Designing a minibinder against a Cytophagales DUF4136 domain-containing protein

The target, a DUF4136 domain-containing protein from Cytophagales or possibly one domain of it, has this sequence: MQKRSLLCSLIGCLSTLSAYSQTCLLSYQTRLDELLPKAILEKHYTANLSTAQLRYRKSASNYAKYDTYEYVWPSGRTMPQKIGKQTLDIPDNNRIGIGWINEINPKYHPDPLNYFKNFYRTATDAEKKKAAELIDKKLAEKGGTPIDKAAGKAVSGIVVNHAGYEPIAGIGDAATWDFTSNQLIVLKGRVTFQVISRIGTDVKANQALAKKLAAEVLAKCPKS

The starting binder, 63 residues in three helices, has this one: MKYLIEILKELSEDDDHSDDYTFAIRLAFKEVFLELYQNDYSPSLYNELVYIHEQFSHRSNRR

The binder's first helix lies against a helical part of the target around I135, L139 and V155. Its second runs from there across strands bearing the target's R95 and D178, and its third meets the target's Y63 and Y66. All structures and binding changes here come from a computer model judging predicted interfaces, and none is measured.

1. What happens when E10->Y, L34->S, Q38->I and D40->N are made together? In the starting design, E10 rests against the target's K142, L34 against T180 and S181, and Q38 against M79, while D40 forms salt bridges with R55 and R95. The variant comes out ahead in the prediction and becomes the best design so far. Y10 also reaches the target's L139, S34 hydrogen-bonds to D178, I38 lies against M79, S181 and R198, and N40 hydrogen-bonds to R55 and R57. Added nonpolar contact and new hydrogen bonds may outweigh the lost salt bridges, though no single replacement can be credited.

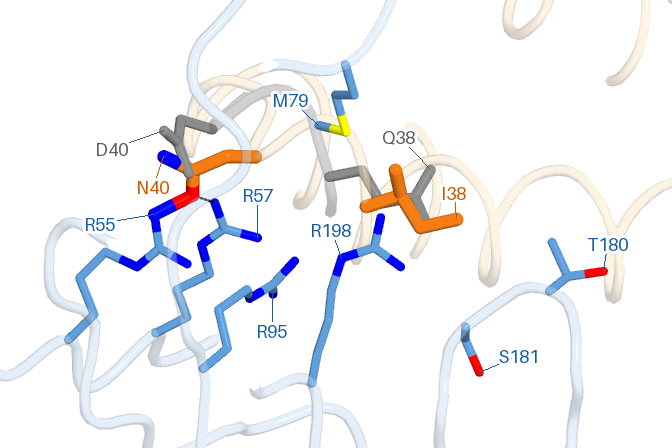
Q38->I and D40->N near the target's R55, R57, M79 and R95, with old side chains gray, new ones orange and target residues blue. Each close-up shows one of several predicted models, with close polar atoms joined by dashes; only those that persist from model to model count as bonds in the text.

2. Does P43->Q in the third helix make a difference? The proline has no lasting contact with the target. The replacement is predicted to be harmless but no gain, and is left behind. Glutamine hydrogen-bonds to the backbone of the target's K58, a bond that may earn little where water can serve equally well.

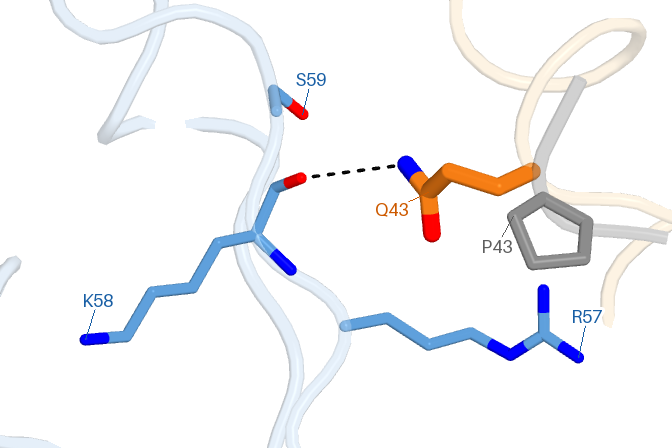
P43->Q beside the target's R57, K58 and S59.

3. How about D20->G, F33->L, E54->S and N61->F? D20 pairs with the target's K130, F33 lies against Y66 and W100, and N61 meets Y108. E54 touches the target's Y63, hydrogen-bonds to Y66 and forms a salt bridge with K65. This variant is predicted to bind much more weakly and is dropped. Both salt bridges vanish, L33 and S54 no longer reach the target's Y66, and F61 only grazes Y108 and H109. Stripping partners from Y66 and the lysines is a plausible cause, and glycine may also loosen the second helix.

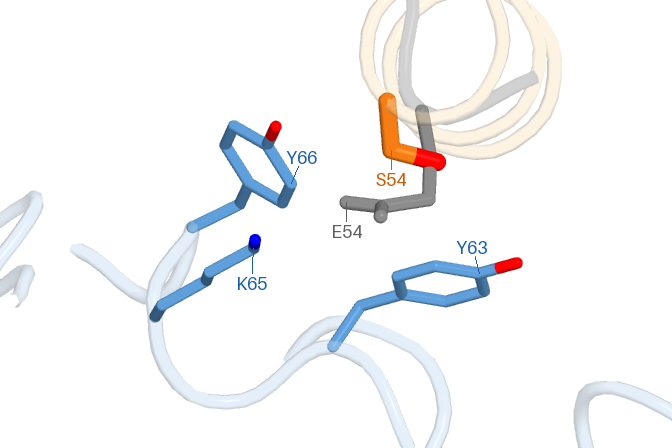
E54->S with the target's Y63, K65 and Y66.

4. What do the conservative replacements I7->V and R26->K do? I7 nestles among the target's L139, I147, A151 and V155, whereas R26 just brushes F119. The pair is predicted to be tolerated, without benefit, and is not kept. V7 trades the target's I147 for G152, and K26 finds no regular partner. The nonpolar patch seems content with a slightly smaller branched side chain.

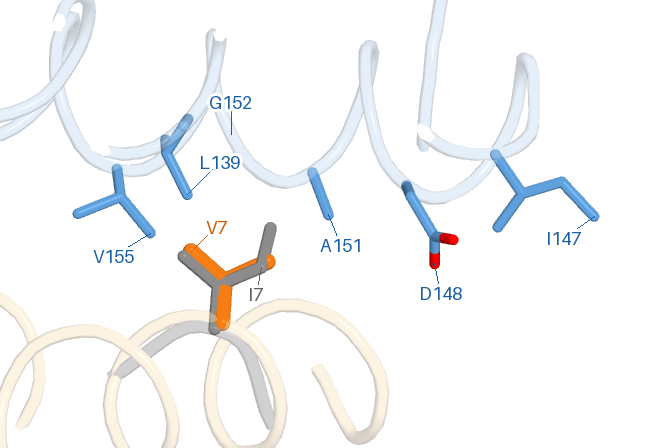
I7->V among the target's L139, I147, A151, G152 and V155.

5. And if the second helix takes R26->A and A28->H? R26 has only its light contact with the target's F119, and A28 skims I135, V155 and V159. The variant comes out behind in the prediction and is set aside. A26 still skims the target's F119, while H28 presses against A131, I135, V155 and V159. More contact need not be better contact: burying a polar ring among nonpolar groups may be costly, although the loss of arginine could contribute.

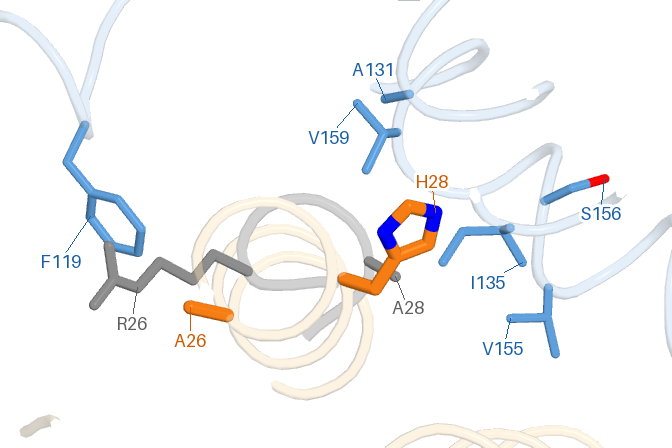
A28->H and R26->A near the target's F119, I135, V155 and V159.

6. What follows from L27->I with the charge reversal E31->K? L27 sits against the target's V159 and H162, and E31 touches I158 and hydrogen-bonds to H162 and T180. The variant is predicted to bind more tightly and takes over as the best design so far. I27 keeps the same partners, and K31 lies along the target's I158 and T180 without those hydrogen bonds. Lysine's long carbon chain may suit this surface, or the first helix may gain as L11 reaches the target's V155, but the two replacements cannot be separated.

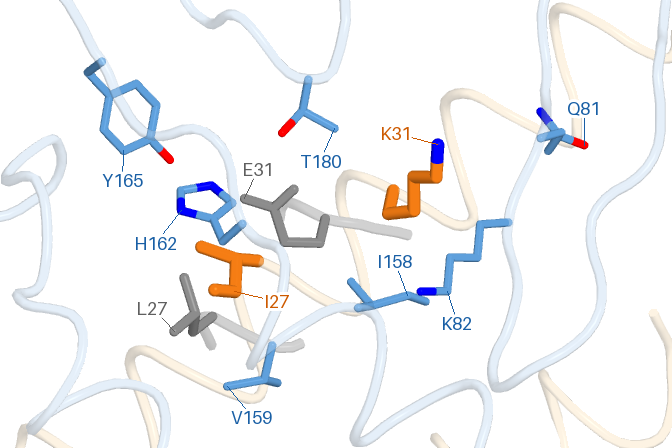
E31->K and L27->I beside the target's I158, V159, H162 and T180.

7. What does V50->A do in the third helix? The valine touches the target's Y63 and Y66. The replacement is predicted to be harmless, with no advantage, so valine stays. Alanine keeps the target's Y66 and lets go of Y63, suggesting that this second contact adds little.

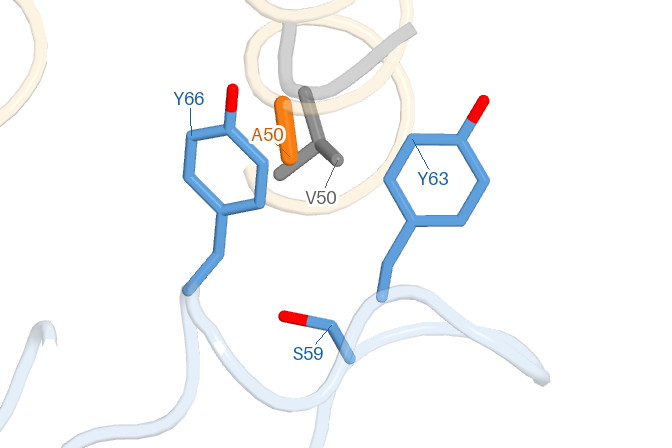
V50->A facing the target's Y63 and Y66.

8. How does the target respond to two glutamates, Y3->E and I38->E? Y3 leans on the target's I147, and I38 on M79. The variant comes out level in the prediction and is not adopted. E3 still touches the target's I147, and E38 exchanges M79 for a salt bridge with R95. That charge pair may simply repay the lost nonpolar contact.

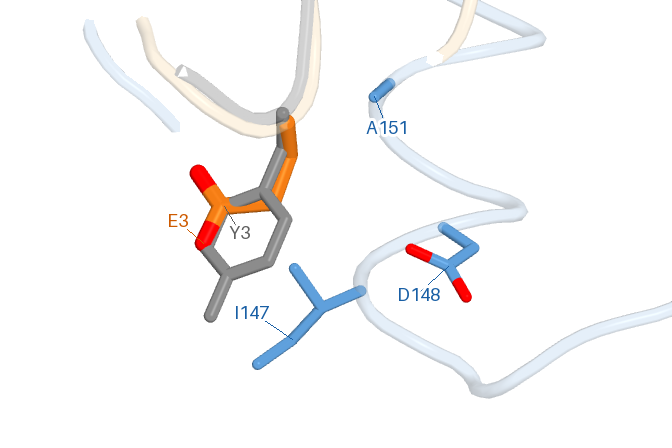
Y3->E near the target's I147, D148 and A151.

9. What about the longer side chain of N39->K? The asparagine only grazes the target's Q81 and I90. Predicted binding is essentially unchanged, and N39 remains. Lysine stretches along the target's M79, Q81 and I90 and hydrogen-bonds to the backbone of P80. The cost of holding a flexible chain still may cancel these gains.

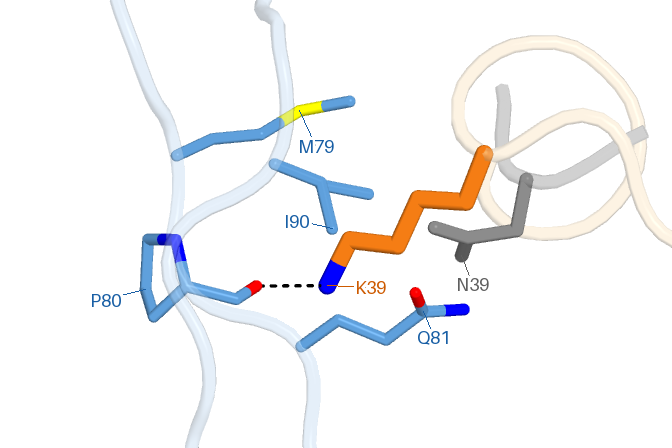
N39->K with the target's M79, P80, Q81 and I90.

10. Does Y51->K matter? The tyrosine makes glancing contact with the target's Y63. The replacement is predicted to be tolerated, no more, and goes no further. Lysine has no persistent target partner, so the ring was probably contributing little.

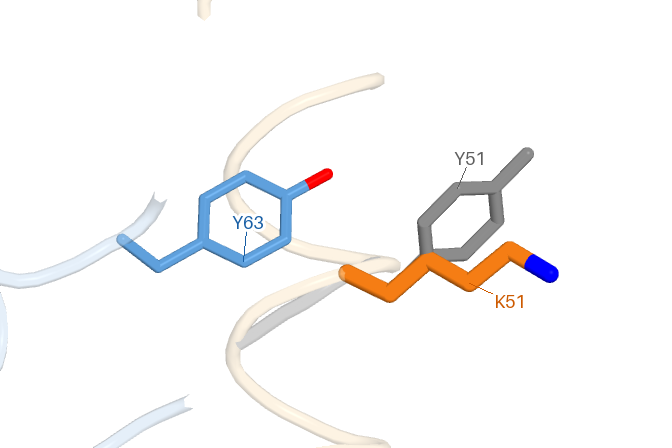
Y51->K near the target's Y63.

11. What comes of L8->V, I27->W, Y46->V and R63->K together? I27 touches the target's V159 and H162, and Y46 hydrogen-bonds to the backbone of Y66. L8 is in light contact with the target's V155, as is R63 with N105, Y108 and H109. The set is predicted to be severely damaging and is discarded. The binder shifts on the target: W27 meets A123, K128 and V159, V46 loses the hydrogen bond, and V8 and K63 settle against V155 and H109 respectively. The bulky tryptophan may push the helix aside, or the missing tyrosine may release an anchor, or both.

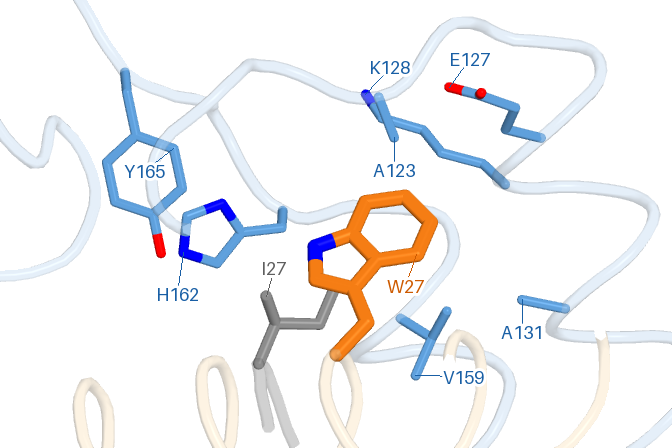
I27->W among the target's A123, K128, V159 and H162.

12. What happens with Y37->K in the second helix? Y37 lies against the target's R57 and T68, hydrogen-bonds to W100, and makes backbone hydrogen bonds with R57 and R95. The variant comes out about even in the prediction and is not retained. Lysine merely brushes its neighbors, including the target's R57, E70 and R95. Despite its many contacts, the tyrosine appears dispensable.

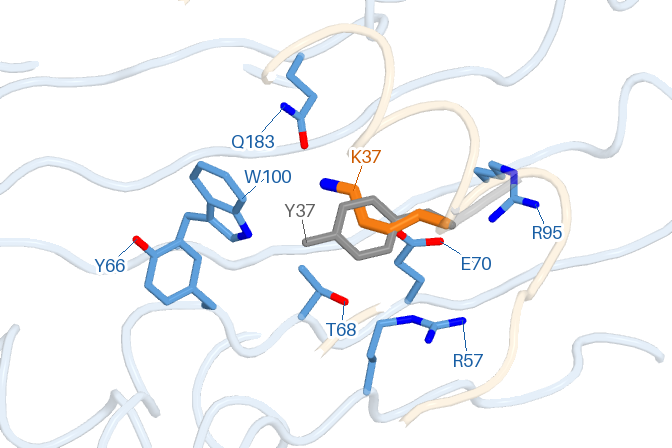
Y37->K with the target's R57, T68, E70, R95 and W100.

13. And Y37->L, exchanging that same tyrosine, with its hydrogen bonds and its contact with the target's R57 and T68, for a nonpolar side chain? This replacement is predicted to be advantageous, and the variant is now the best design so far. Leucine rests against the target's R57, and the binder's Y41 gains a backbone hydrogen bond to that arginine. That bond also appears with K37, so it cannot be the whole reason. A compact, uncharged side chain may fit the arginine's carbon stem better than tyrosine or lysine does.

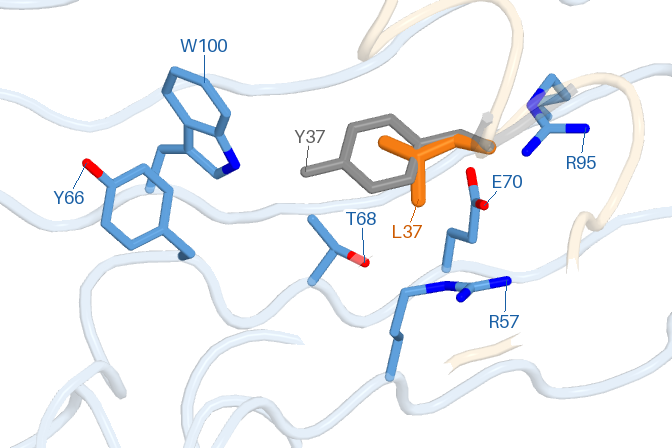
Y37->L with the target's R57, T68, R95 and W100.

14. What is the effect of A28->Q with Y51->W? Both old residues touch the target lightly, A28 at V155 and I158, and Y51 at Y63. The variant falls far behind in the prediction and is dropped. The model cannot place the binder reliably, so there are no new contacts to read. Histidine at 28 also accompanied a predicted loss, which hints that this position lacks room for a larger polar group, though the tryptophan may share the blame.

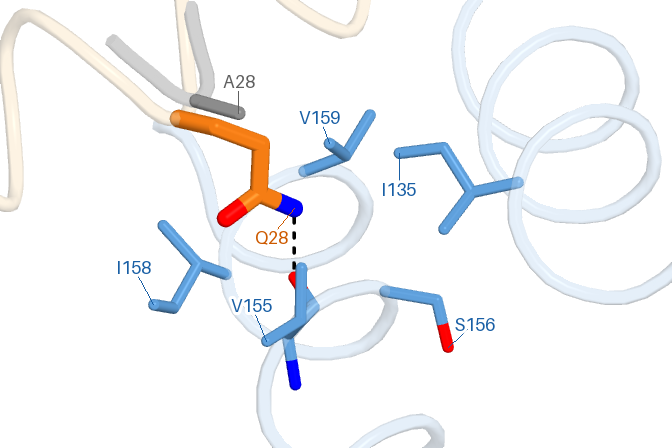
A28->Q near the target's I135, V155, I158 and V159.

15. How does V50->A fare alongside R62->E? V50 touches the target's Y63 and Y66, and R62 lies against Y108. The pair is predicted to be harmless without helping, and neither is carried forward. A50 again keeps only the target's Y66, and E62 has no stable contact, suggesting that little depends on this arginine.

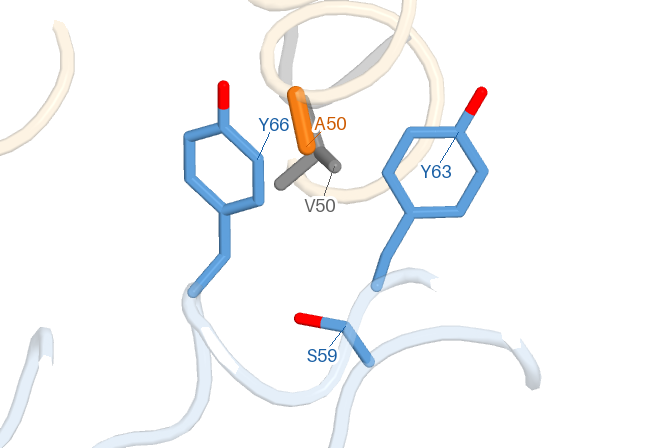
V50->A beside the target's S59, Y63 and Y66.

16. What about I7->L, Y21->D, L37->Q and N40->Q? I7 contacts the target's L139, K142, A151 and V155, and Y21 covers L134 and K138. L37 touches the target's R57, while N40 hydrogen-bonds to it and lies against R55. The variant is predicted to bind far more weakly and is not kept. L7 retains only the target's L139 and A151, and D21 only L134. Q37 makes backbone hydrogen bonds with the target's R55 and R57, but Q40 scarcely reaches them. The binder's L8 and L11 also leave the target's V155, so thinner nonpolar packing is a likely cause, though no one replacement is isolated.

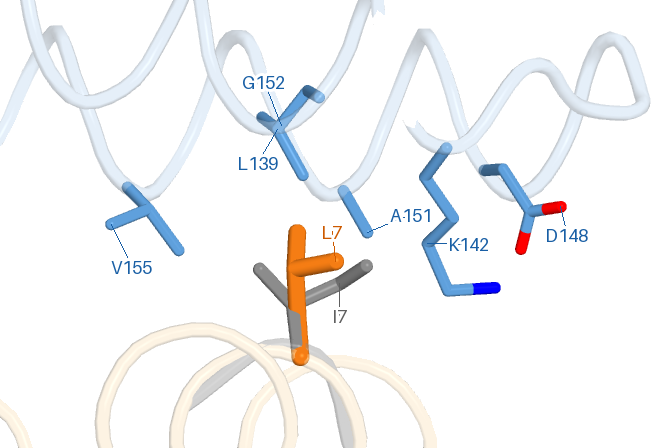
I7->L among the target's L139, K142, A151 and V155.

The best design overall is variant 13, which carries E10->Y, L27->I, E31->K, L34->S, Y37->L, Q38->I and D40->N. It comes out far ahead of the start in the prediction, and its interface is modelled with confidence. Its sequence is: MKYLIEILKYLSEDDDHSDDYTFAIRIAFKKVFSELLINNYSPSLYNELVYIHEQFSHRSNRR

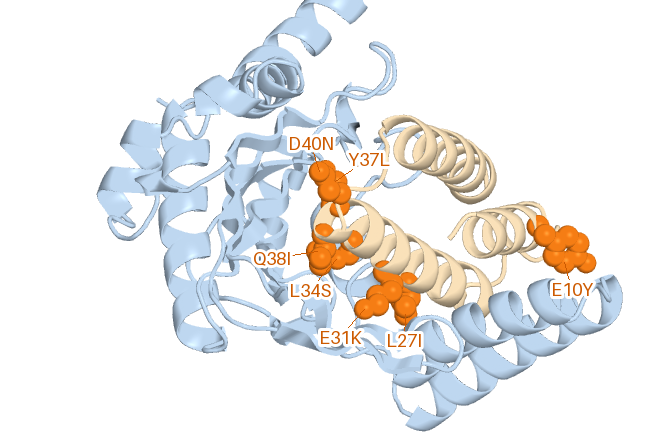
The whole final complex, with the target pale blue, the binder pale orange and the side chains that differ from the start as orange spheres.

What, then, does this target want? The predictions favor nonpolar side chains at binder positions 7 and 11, over the target's I135, L139 and V155, with tyrosines at 10 and 21 near its lysines. Along the second helix they favor a medium aliphatic residue at 27, alanine at 28 and leucine at 37, the only replacement predicted to help on its own. K31, S34, I38 and N40 belong to favored combinations, and the binder's K30 pairs with the target's D178. Around the target's Y66 and W100, the predictions favor keeping the aromatic F33 and Y46, along with E54 and its salt bridge to the target's K65.

Binder positions 3, 39, 43, 50 and 62 accept the replacements tried, as 51 accepts lysine, with no predicted gain. The changes to avoid, all inferred from combined replacements, are a bulky ring at 27, larger polar residues at 28, thinner packing over the target's V155, and the removal of partners from its Y66.